The target is an SMI1/KNR4 family protein from Rhodococcus. Its site combines a helix bearing charged and aromatic side chains with neighbouring strand and loop residues, many of them hydrophobic.

Target sequence: MTTSITDVLNAYFSGQQTHISTHPRQPVGDATLFDPPCEIPGIAENWDLDALPDDLLNLWTSTAECRLHHDNGLRRESITLLSPSASKALTARELMFWGIDDRRLAKDDIIFGTLLVEPELLVFDPTRDEYTILLASMLEERKDWPVVGRNLADFLLRYRHSSSQNPWRASVVKPNSPRIGC

Starting minibinder, 68 residues: MDAKKRKRYGEYAAFKAEDYGYSEEEAKEVAELAEQHLDILQELKYFAERGVDPEKAIERFKELVARR

Predicted structure:
């Protein structure tokens, strides 16, 4: 059984977050904000649908862009899942600067999200069956980027359930030398 | 961090500043500040999202560098 992206996002809605905000990037107490779904032609203007991962197609046909606030006492945690056009534009700009290079962005990588405060980027690696969601620090090499989800749905569940004791930024893939000391 | 990596950080900060509407001269100034204080990249993003004029943002960046 395949869990749809809509089902995962509806977990945020079914929580009936009481502090819904129309102002983007408000971190404290704010509910998750969803733009209306994107229509297929709007996605196709920016992305080759035959090459686009199903998870991103499903995301964008569920909501064109959304802001996910995580109110778990941290009060500053927020991400934006970018629209098809914003994702395309940001991906192209970062590739322009760094070039096609498997030490950072690969040519098929898709930047699909940003953080409210930090400069890190959420990257989808469509060439992998698992461990496809990376938290990219562009000043570090790809090998040092945490894997933050096996796929998009897994990432969204991890983000939703994260806490100071179980942070979503911790890599789900252990290196040969464990980095866990926290 | 070695000098080459610090210079690359400055180049990237200038690149992002141009994306945020900084002039070529302002972006060069941001690069120089970012080489001295690595938090400048994060501060650049913060001010850009809030629509702060580049000149005022650069004044703030200079204050951050001066505080050490």
């Amino acid at each position: 059984m395949t869990t749809s992206i809509t089902d995962v996002l509806n977990a945020y809605f079914s929580g009936q977050q009481t502090h819904i905000s129309t102002h983007p990037r408000q971190p404290v107490g704010d509910a998750t904000l969803f733009d209306p779904p994107c229509e297929i032609p709007g996605i196709a203007e920016n992305w080759d649908l035959d090459a686009l991962p199903d998870d991103l197609l499903n995301l964008w046909t569920s909501t064109a862009e959304c802001r996910l606030h995580h109110d778990n006492g941290l009060r500053r945690e927020s991400i934006t899942l970018l629209s098809p056009s914003a994702s395309k534009a940001l991906t192209a700009r970062e590739l322009m600067f760094w070039g096609i290079d498997d030490r950072r962005l690969a040519k098929d990588d898709i930047i699909f999200g940003t953080l409210l405060v930090e400069p890190e980027l959420l990257v989808f690696d469509p060439t992998r069956d698992e461990y496809t969601i990376l938290l990219a620090s562009m000043l570090e090499e790809r090998k040092d980027w945490p894997v933050v989800g096996r796929n998009l749905a897994d990432f969204l569940l991890r983000y939703r359930h994260s806490s100071s004791q179980n942070p979503w930024r911790a890599s789900v893939v252990k290196p040969n030398s464990p980095r866990i000391g926290c | 961090m070695d000098a080459k990596k610090r210079k690359r950080y400055g180049e990237y900060a200038a690149f992002k500043a141009e994306d945020y509407g900084y002039s070529e001269e302002e972006a060069k100034e941001v690069a120089e500040l970012a080489e001295q204080h690595l938090d400048i990249l994060q501060e650049l993003k913060y001010f850009a999202e809030r629509g702060v004029d580049p000149e005022k943002a650069i004044e703030r960046f200079k204050e951050l560098v001066a505080r050490r």

The binder's first helix lies against target Arg93, Glu94, Phe97 and Trp98, while its third helix meets the target stretch from Leu115 to Pro119. All structures and effects here are computed, so a prediction, not an experiment, decides each outcome. Each trial mutates the parent, meaning the best binder so far.

## Trial 1

K5R with Y12L: keep or toss, binding-wise?

Result: Toss; predicted binding worsens sharply. In the parent, Lys5 forms a salt bridge with target Glu140, and Tyr12 hydrogen-bonds to target Glu94 while nestling against Phe97, Trp98 and Met138. The variant cannot be placed reliably on the target. Losing tyrosine's ring and hydroxyl is a plausible cause, though K5R may contribute.

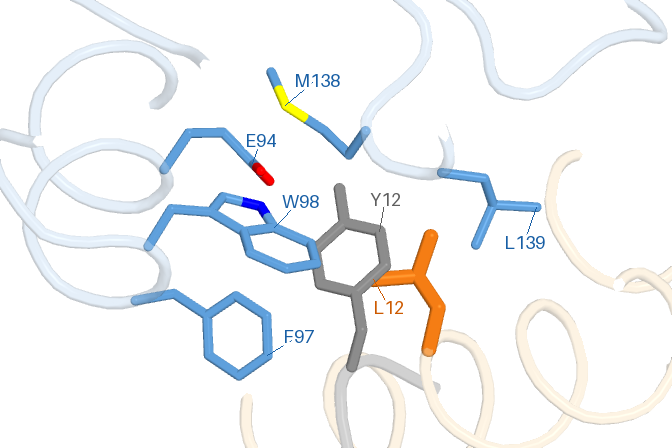
Y12L beside target Glu94, Phe97, Trp98 and Met138, with the old side chain gray, the new one orange and target residues blue. The close-ups each come from a single predicted structure, whose polar contacts are dashed; only those that persist from model to model count as bonds in the text.

## Trial 2

Is binding preserved in the variant with F15T and K16Q?

Result: No, it is predicted to be greatly reduced. Binder Phe15 rests on target Arg93 and Phe97, and binder Lys16 pairs with target Glu94. The mutations remove a broad nonpolar surface and a complementary charge together, which may be why no dependable binding arrangement emerges.

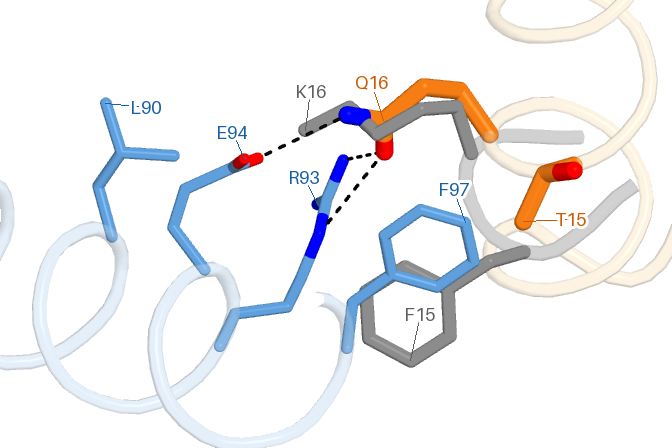
F15T and K16Q near target Leu90, Arg93, Glu94 and Phe97.

## Trial 3

Is F15M with L38P a favourable change for binding?

Result: Yes, favourable in the prediction, and this becomes the parent. Flexible, nonpolar Met15 keeps phenylalanine's contacts with target Arg93 and Phe97. Binder Pro38 grazes target Leu139, whereas Leu38 has no steady contact. Binder Glu49 gains packing against target Leu116 and Val117, as binder Gln42 loses its packing on Val117. Proline may adjust how the third helix sits, but neither mutation can be credited alone.

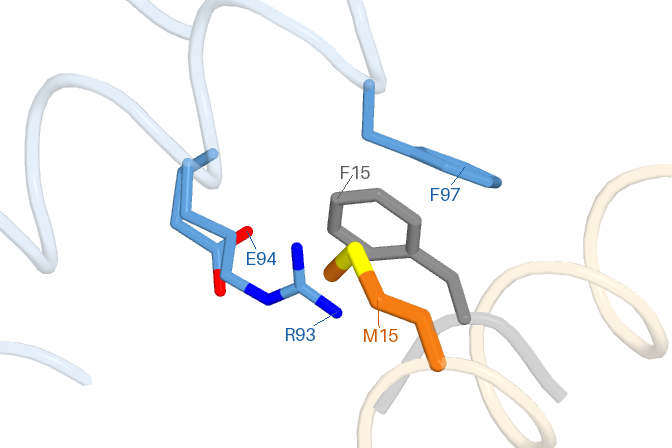
F15M beside target Arg93, Glu94 and Phe97.

## Trial 4

What consequence do Y46E and E49V have for binding?

Result: Essentially none in the prediction, so the parent stays. Binder Glu46 only brushes target Val117, which Tyr46 packs against, and binder Val49 keeps target Leu116 but loses Val117. A new hydrogen bond from binder Lys45 to the backbone of target Glu118 may offset the thinner packing.

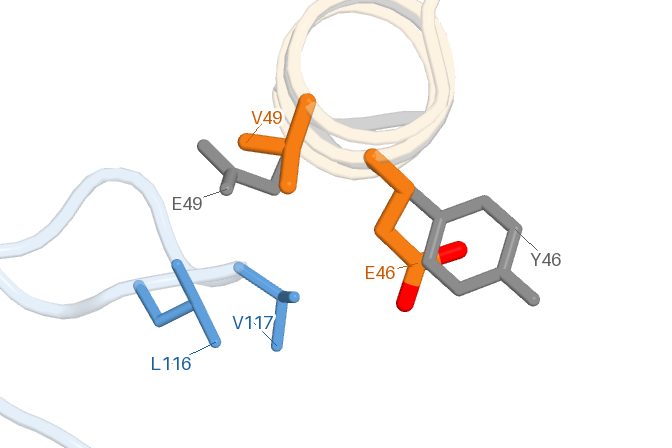
Y46E and E49V near target Leu116 and Val117.

## Trial 5

Q42N with K45N: keep or toss?

Result: Toss; modelled binding worsens. Both shorter side chains retain their packing partners, but the hydrogen bond from binder position 45 moves from the backbone of target Leu115 to that of Glu118. Lysine's reach and positive charge may suit this acidic stretch better, although Q42N could share the blame.

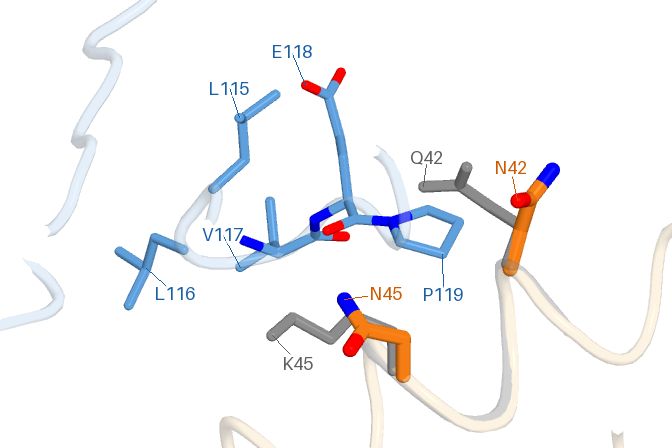
Q42N and K45N along the target stretch from Leu115 to Pro119.

## Trial 6

Is binding preserved with Y9F and E49A?

Result: Preserved and improved, as computed, and both mutations carry forward. Binder Phe9 still lies against target Trp98 and Leu139, giving up tyrosine's hydrogen bond to the Leu139 backbone. Binder Ala49 still meets target Leu116 and Val117. Removing a charge beside those hydrophobic residues may help, though the contacts alone do not explain the gain.

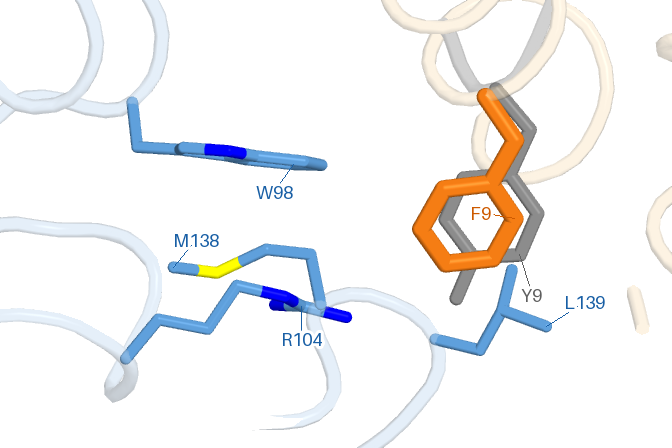
Y9F among target Trp98, Arg104, Met138 and Leu139.

## Trial 7

Are K7R and F9Y favourable for binding?

Result: Neutral, predicted neither to help nor to harm, and the parent is retained. Binder position 7 makes no lasting target contact with either side chain. Tyr9 restores the hydrogen bond to the backbone of target Leu139 with the same packing, suggesting that this bond adds little overall.

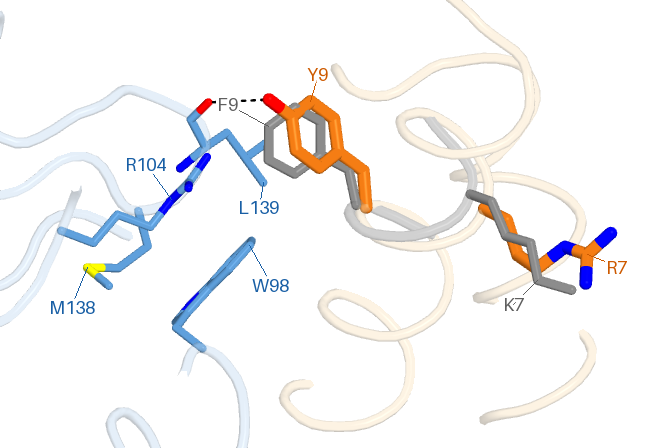
F9Y and K7R, shown with target Trp98, Arg104, Met138 and Leu139.

## Trial 8

What do Y20L and V52I do to binding?

Result: Predicted binding becomes weaker, so the pair is dropped. Neither position steadily touches the target, before or after. Yet binder Gln42 loses a hydrogen bond to the backbone of target Val117, and binder Lys45 and Ala49 lose packing on target Pro119 and Val117, respectively. The mutations may act indirectly by shifting the third helix.

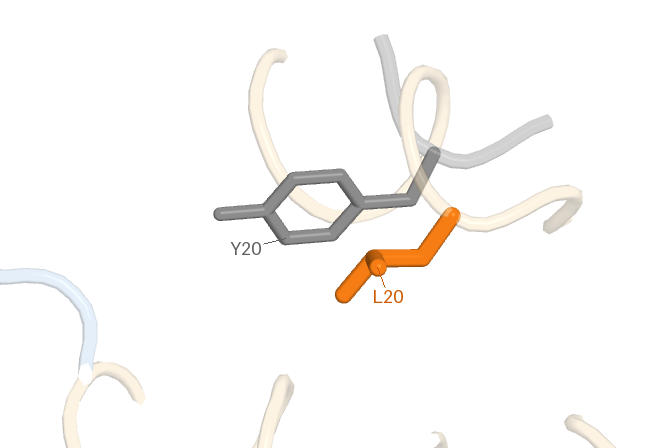
Y20L, with no target residue near enough to be drawn.

## Trial 9

F9Y with M15Y: keep or toss, for binding?

Result: Toss; computed binding worsens. Binder Tyr15 keeps target Arg93 and Phe97 and adds packing and a hydrogen bond with Glu94, while binder Tyr9 holds target Leu139 but loses Trp98. The bulkier residue at 15 may disturb the first helix's seating. An extra hydrogen bond does not guarantee a better interface.

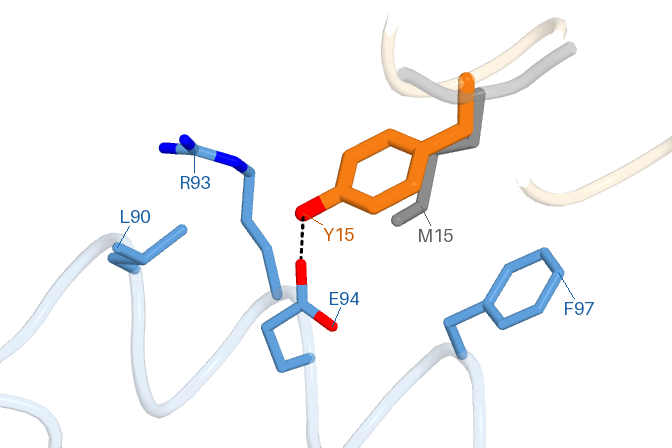
M15Y beside target Leu90, Arg93, Glu94 and Phe97.

## Trial 10

Does the variant with R8H and Q42F preserve binding?

Result: No, modelled binding is reduced. Binder His8 keeps arginine's contacts with target Phe97 and Trp98 but lacks its salt bridge to Asp102. Binder Phe42 trades a hydrogen bond to the backbone of target Val117 for packing on Pro119, Glu120 and Leu139, and binder Phe9 gains target Met138. The added packing apparently fails to repay the lost polar interactions.

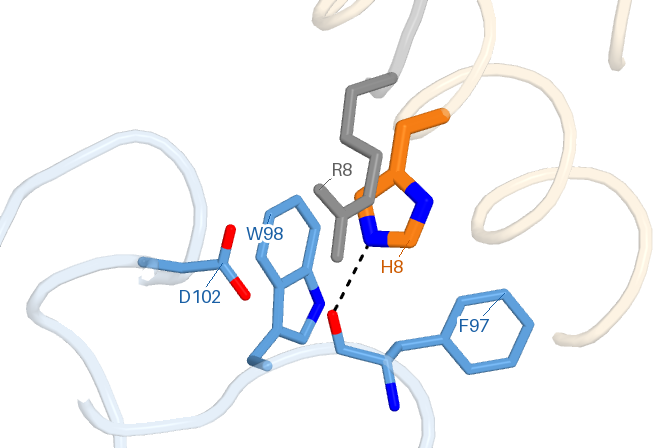
R8H near target Phe97, Trp98 and Asp102.

## Trial 11

Would F9Y with R60Y be a favourable change?

Result: Neutral; predicted binding is about the same, and the parent stands. Binder position 60, in the fourth helix, has no stable target contact in either form. Tyr9 again hydrogen-bonds to the backbone of target Leu139 without evident benefit, so either aromatic residue seems acceptable there.

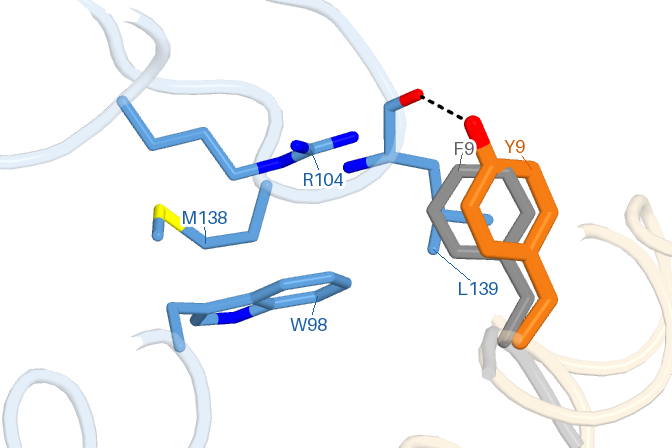
F9Y among target Trp98, Arg104, Met138 and Leu139.

## Trial 12

How do M15Y and D39E affect binding?

Result: Binding is predicted to become much weaker. Binder Tyr15 hydrogen-bonds to target Glu94 and stays against Arg93, but loses methionine's contact with Phe97. Binder position 39 has no steady contact either way. Both variants carrying Tyr15 fall behind, suggesting a poor fit for its rigid, polar-tipped ring, though an indirect effect of D39E remains possible.

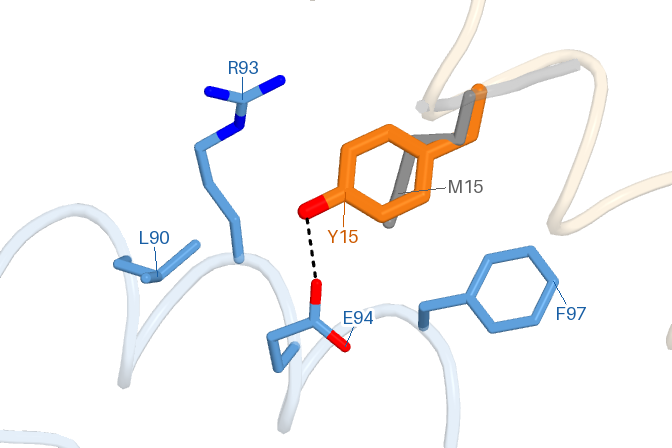
M15Y with target Leu90, Arg93, Glu94 and Phe97.

## Trial 13

Y12F with D19G: keep or toss?

Result: Toss; predicted binding falls steeply, and the binder's placement becomes uncertain. Y12F removes the hydroxyl that bonds to target Glu94. D19G removes a salt bridge to target Arg93 and introduces glycine, which tends to destabilise helices. Either could account for the decline.

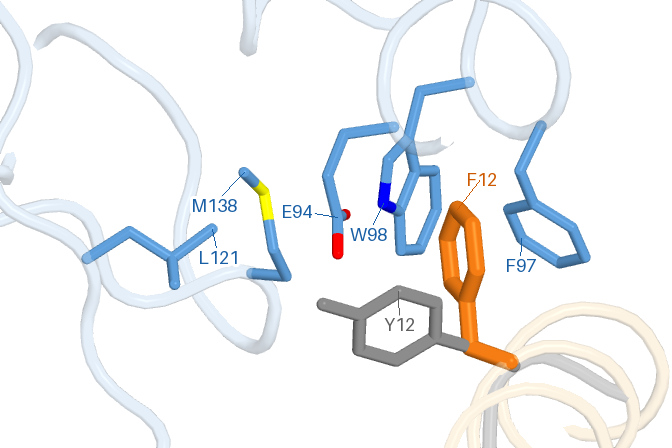
Y12F laid onto the parent's pose, near target Glu94, Phe97, Trp98 and Met138.

## Trial 14

Is binding maintained with D19K and L41A?

Result: No, it is far weaker in the prediction, with no trustworthy complex to inspect. Binder Lys19 puts a positive charge where aspartate pairs with target Arg93, and Ala41 shortens the side chain that rests on target Pro119. Repulsion and lost packing could loosen both contacting helices at once.

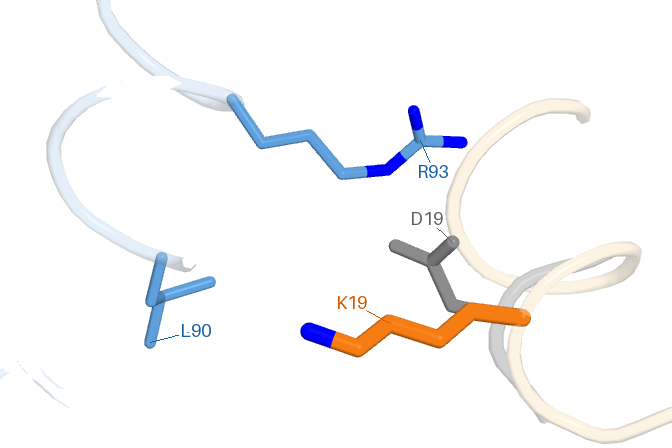
D19K laid onto the parent's pose, beside target Leu90 and Arg93.

## Trial 15

Is Y12F with A49T favourable for binding?

Result: No, it is predicted to be strongly unfavourable, and no reliable placement emerges. Binder Thr49 brings a larger, more polar group to the position facing target Leu116 and Val117. Y12F has now fared badly with different partners, which suggests that the ring needs its hydroxyl bond to target Glu94.

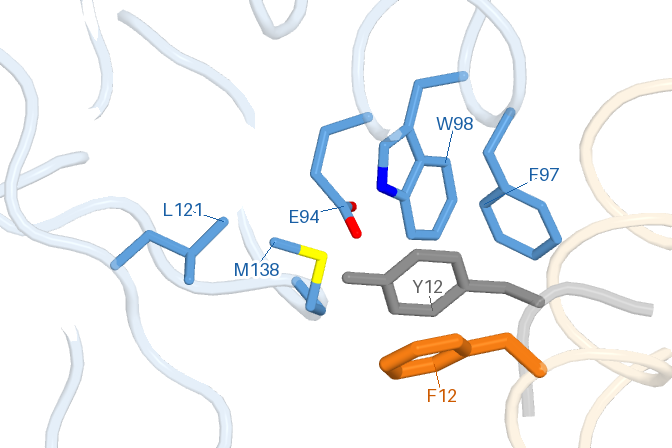
Y12F near target Glu94, Phe97, Trp98 and Met138.

## Trial 16

What is the consequence of Y12E and A49V for binding?

Result: Computed binding becomes much weaker, leaving the new contacts uncertain. Binder Glu12 gives up aromatic packing and would set a negative charge beside target Glu94. Valine at binder position 49 is tolerated in trial 4, albeit in another background, so Y12E is the likelier cause.

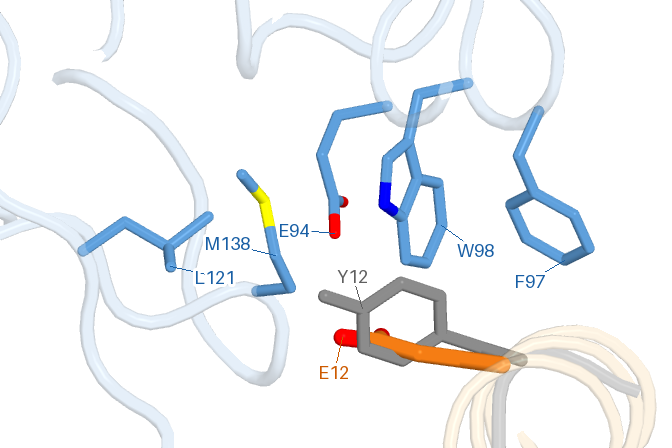
Y12E overlaid on the parent's pose, with target Glu94, Phe97, Trp98 and Met138.

## Trial 17

Y12I with P38I: keep or toss, binding-wise?

Result: Toss; modelled binding is far worse, with no convincing docked arrangement. Isoleucine at binder position 12 offers neither a hydrogen bond to target Glu94 nor a flat face for Phe97 and Trp98. Binder Pro38 only skims target Leu139, but replacing it might also reshape the third helix.

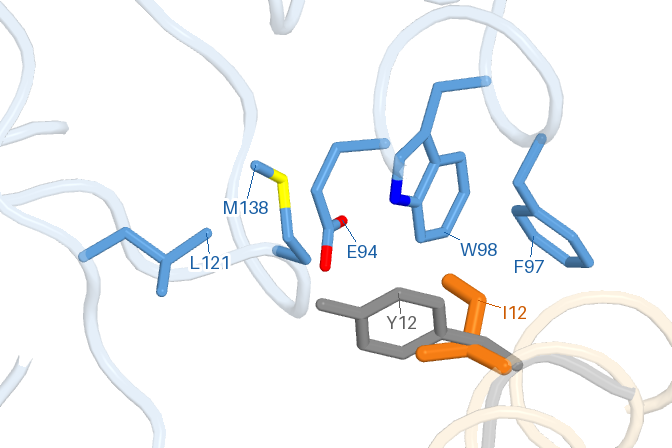
Y12I overlaid on the parent's pose, among target Glu94, Phe97, Trp98 and Met138.

## Trial 18

Is binding preserved with R8V and K45I?

Result: No, it is predicted to drop greatly. Binder Val8 scarcely reaches target Phe97 and Trp98, losing the Asp102 salt bridge and the Phe97 backbone bond. Binder Ile45 loses the bond to target Leu115 and the packing on Val117. Binder Glu11 and Tyr12 also slip off target Phe97 and Met138, respectively, and binder Gln42 swaps its bond to target Val117 for packing on Pro119. Shorter nonpolar side chains seem unable to replace these long, charged ones.

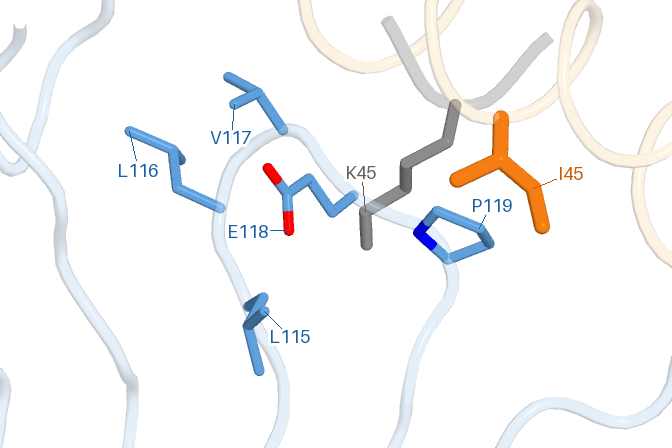
K45I along the target stretch from Leu115 to Pro119.

## What does this target want?

The best design comes from trial 6 and carries Y9F, F15M, L38P and E49A. Its interface is confidently modelled, and its predicted binding is far better than the starting design's.

Final sequence: MDAKKRKRFGEYAAMKAEDYGYSEEEAKEVAELAEQHPDILQELKYFAARGVDPEKAIERFKELVARR

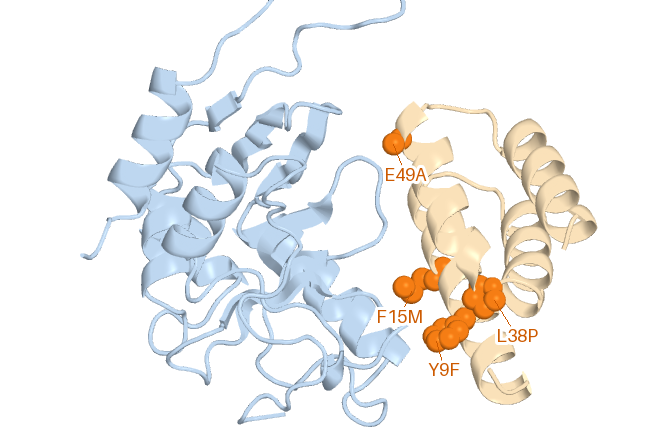
The final complex, with the target pale blue, the binder pale orange and side chains that differ from the start as orange spheres.

Because the mutations come in pairs, preferences at single positions are inferences. On the binder's first helix, the predictions favour Tyr12, bonding to target Glu94 and packing against Phe97, Trp98 and Met138. Around it, binder Arg8, Lys16 and Asp19 complement the charges of target Asp102, Glu94 and Arg93, respectively. Binder position 9 takes phenylalanine or tyrosine, and nonpolar Met15 suits the surface of target Arg93 and Phe97.

On the third helix, they favour Leu41 against target Pro119, long polar Gln42 and Lys45 reaching the target backbone, and small, uncharged Ala49 beside target Leu116 and Val117. They argue against replacing binder Tyr12, putting tyrosine at position 15, or trading salt bridges and backbone hydrogen bonds for hydrophobic contact. Even positions away from the interface call for care, since they may determine how the helices meet the target.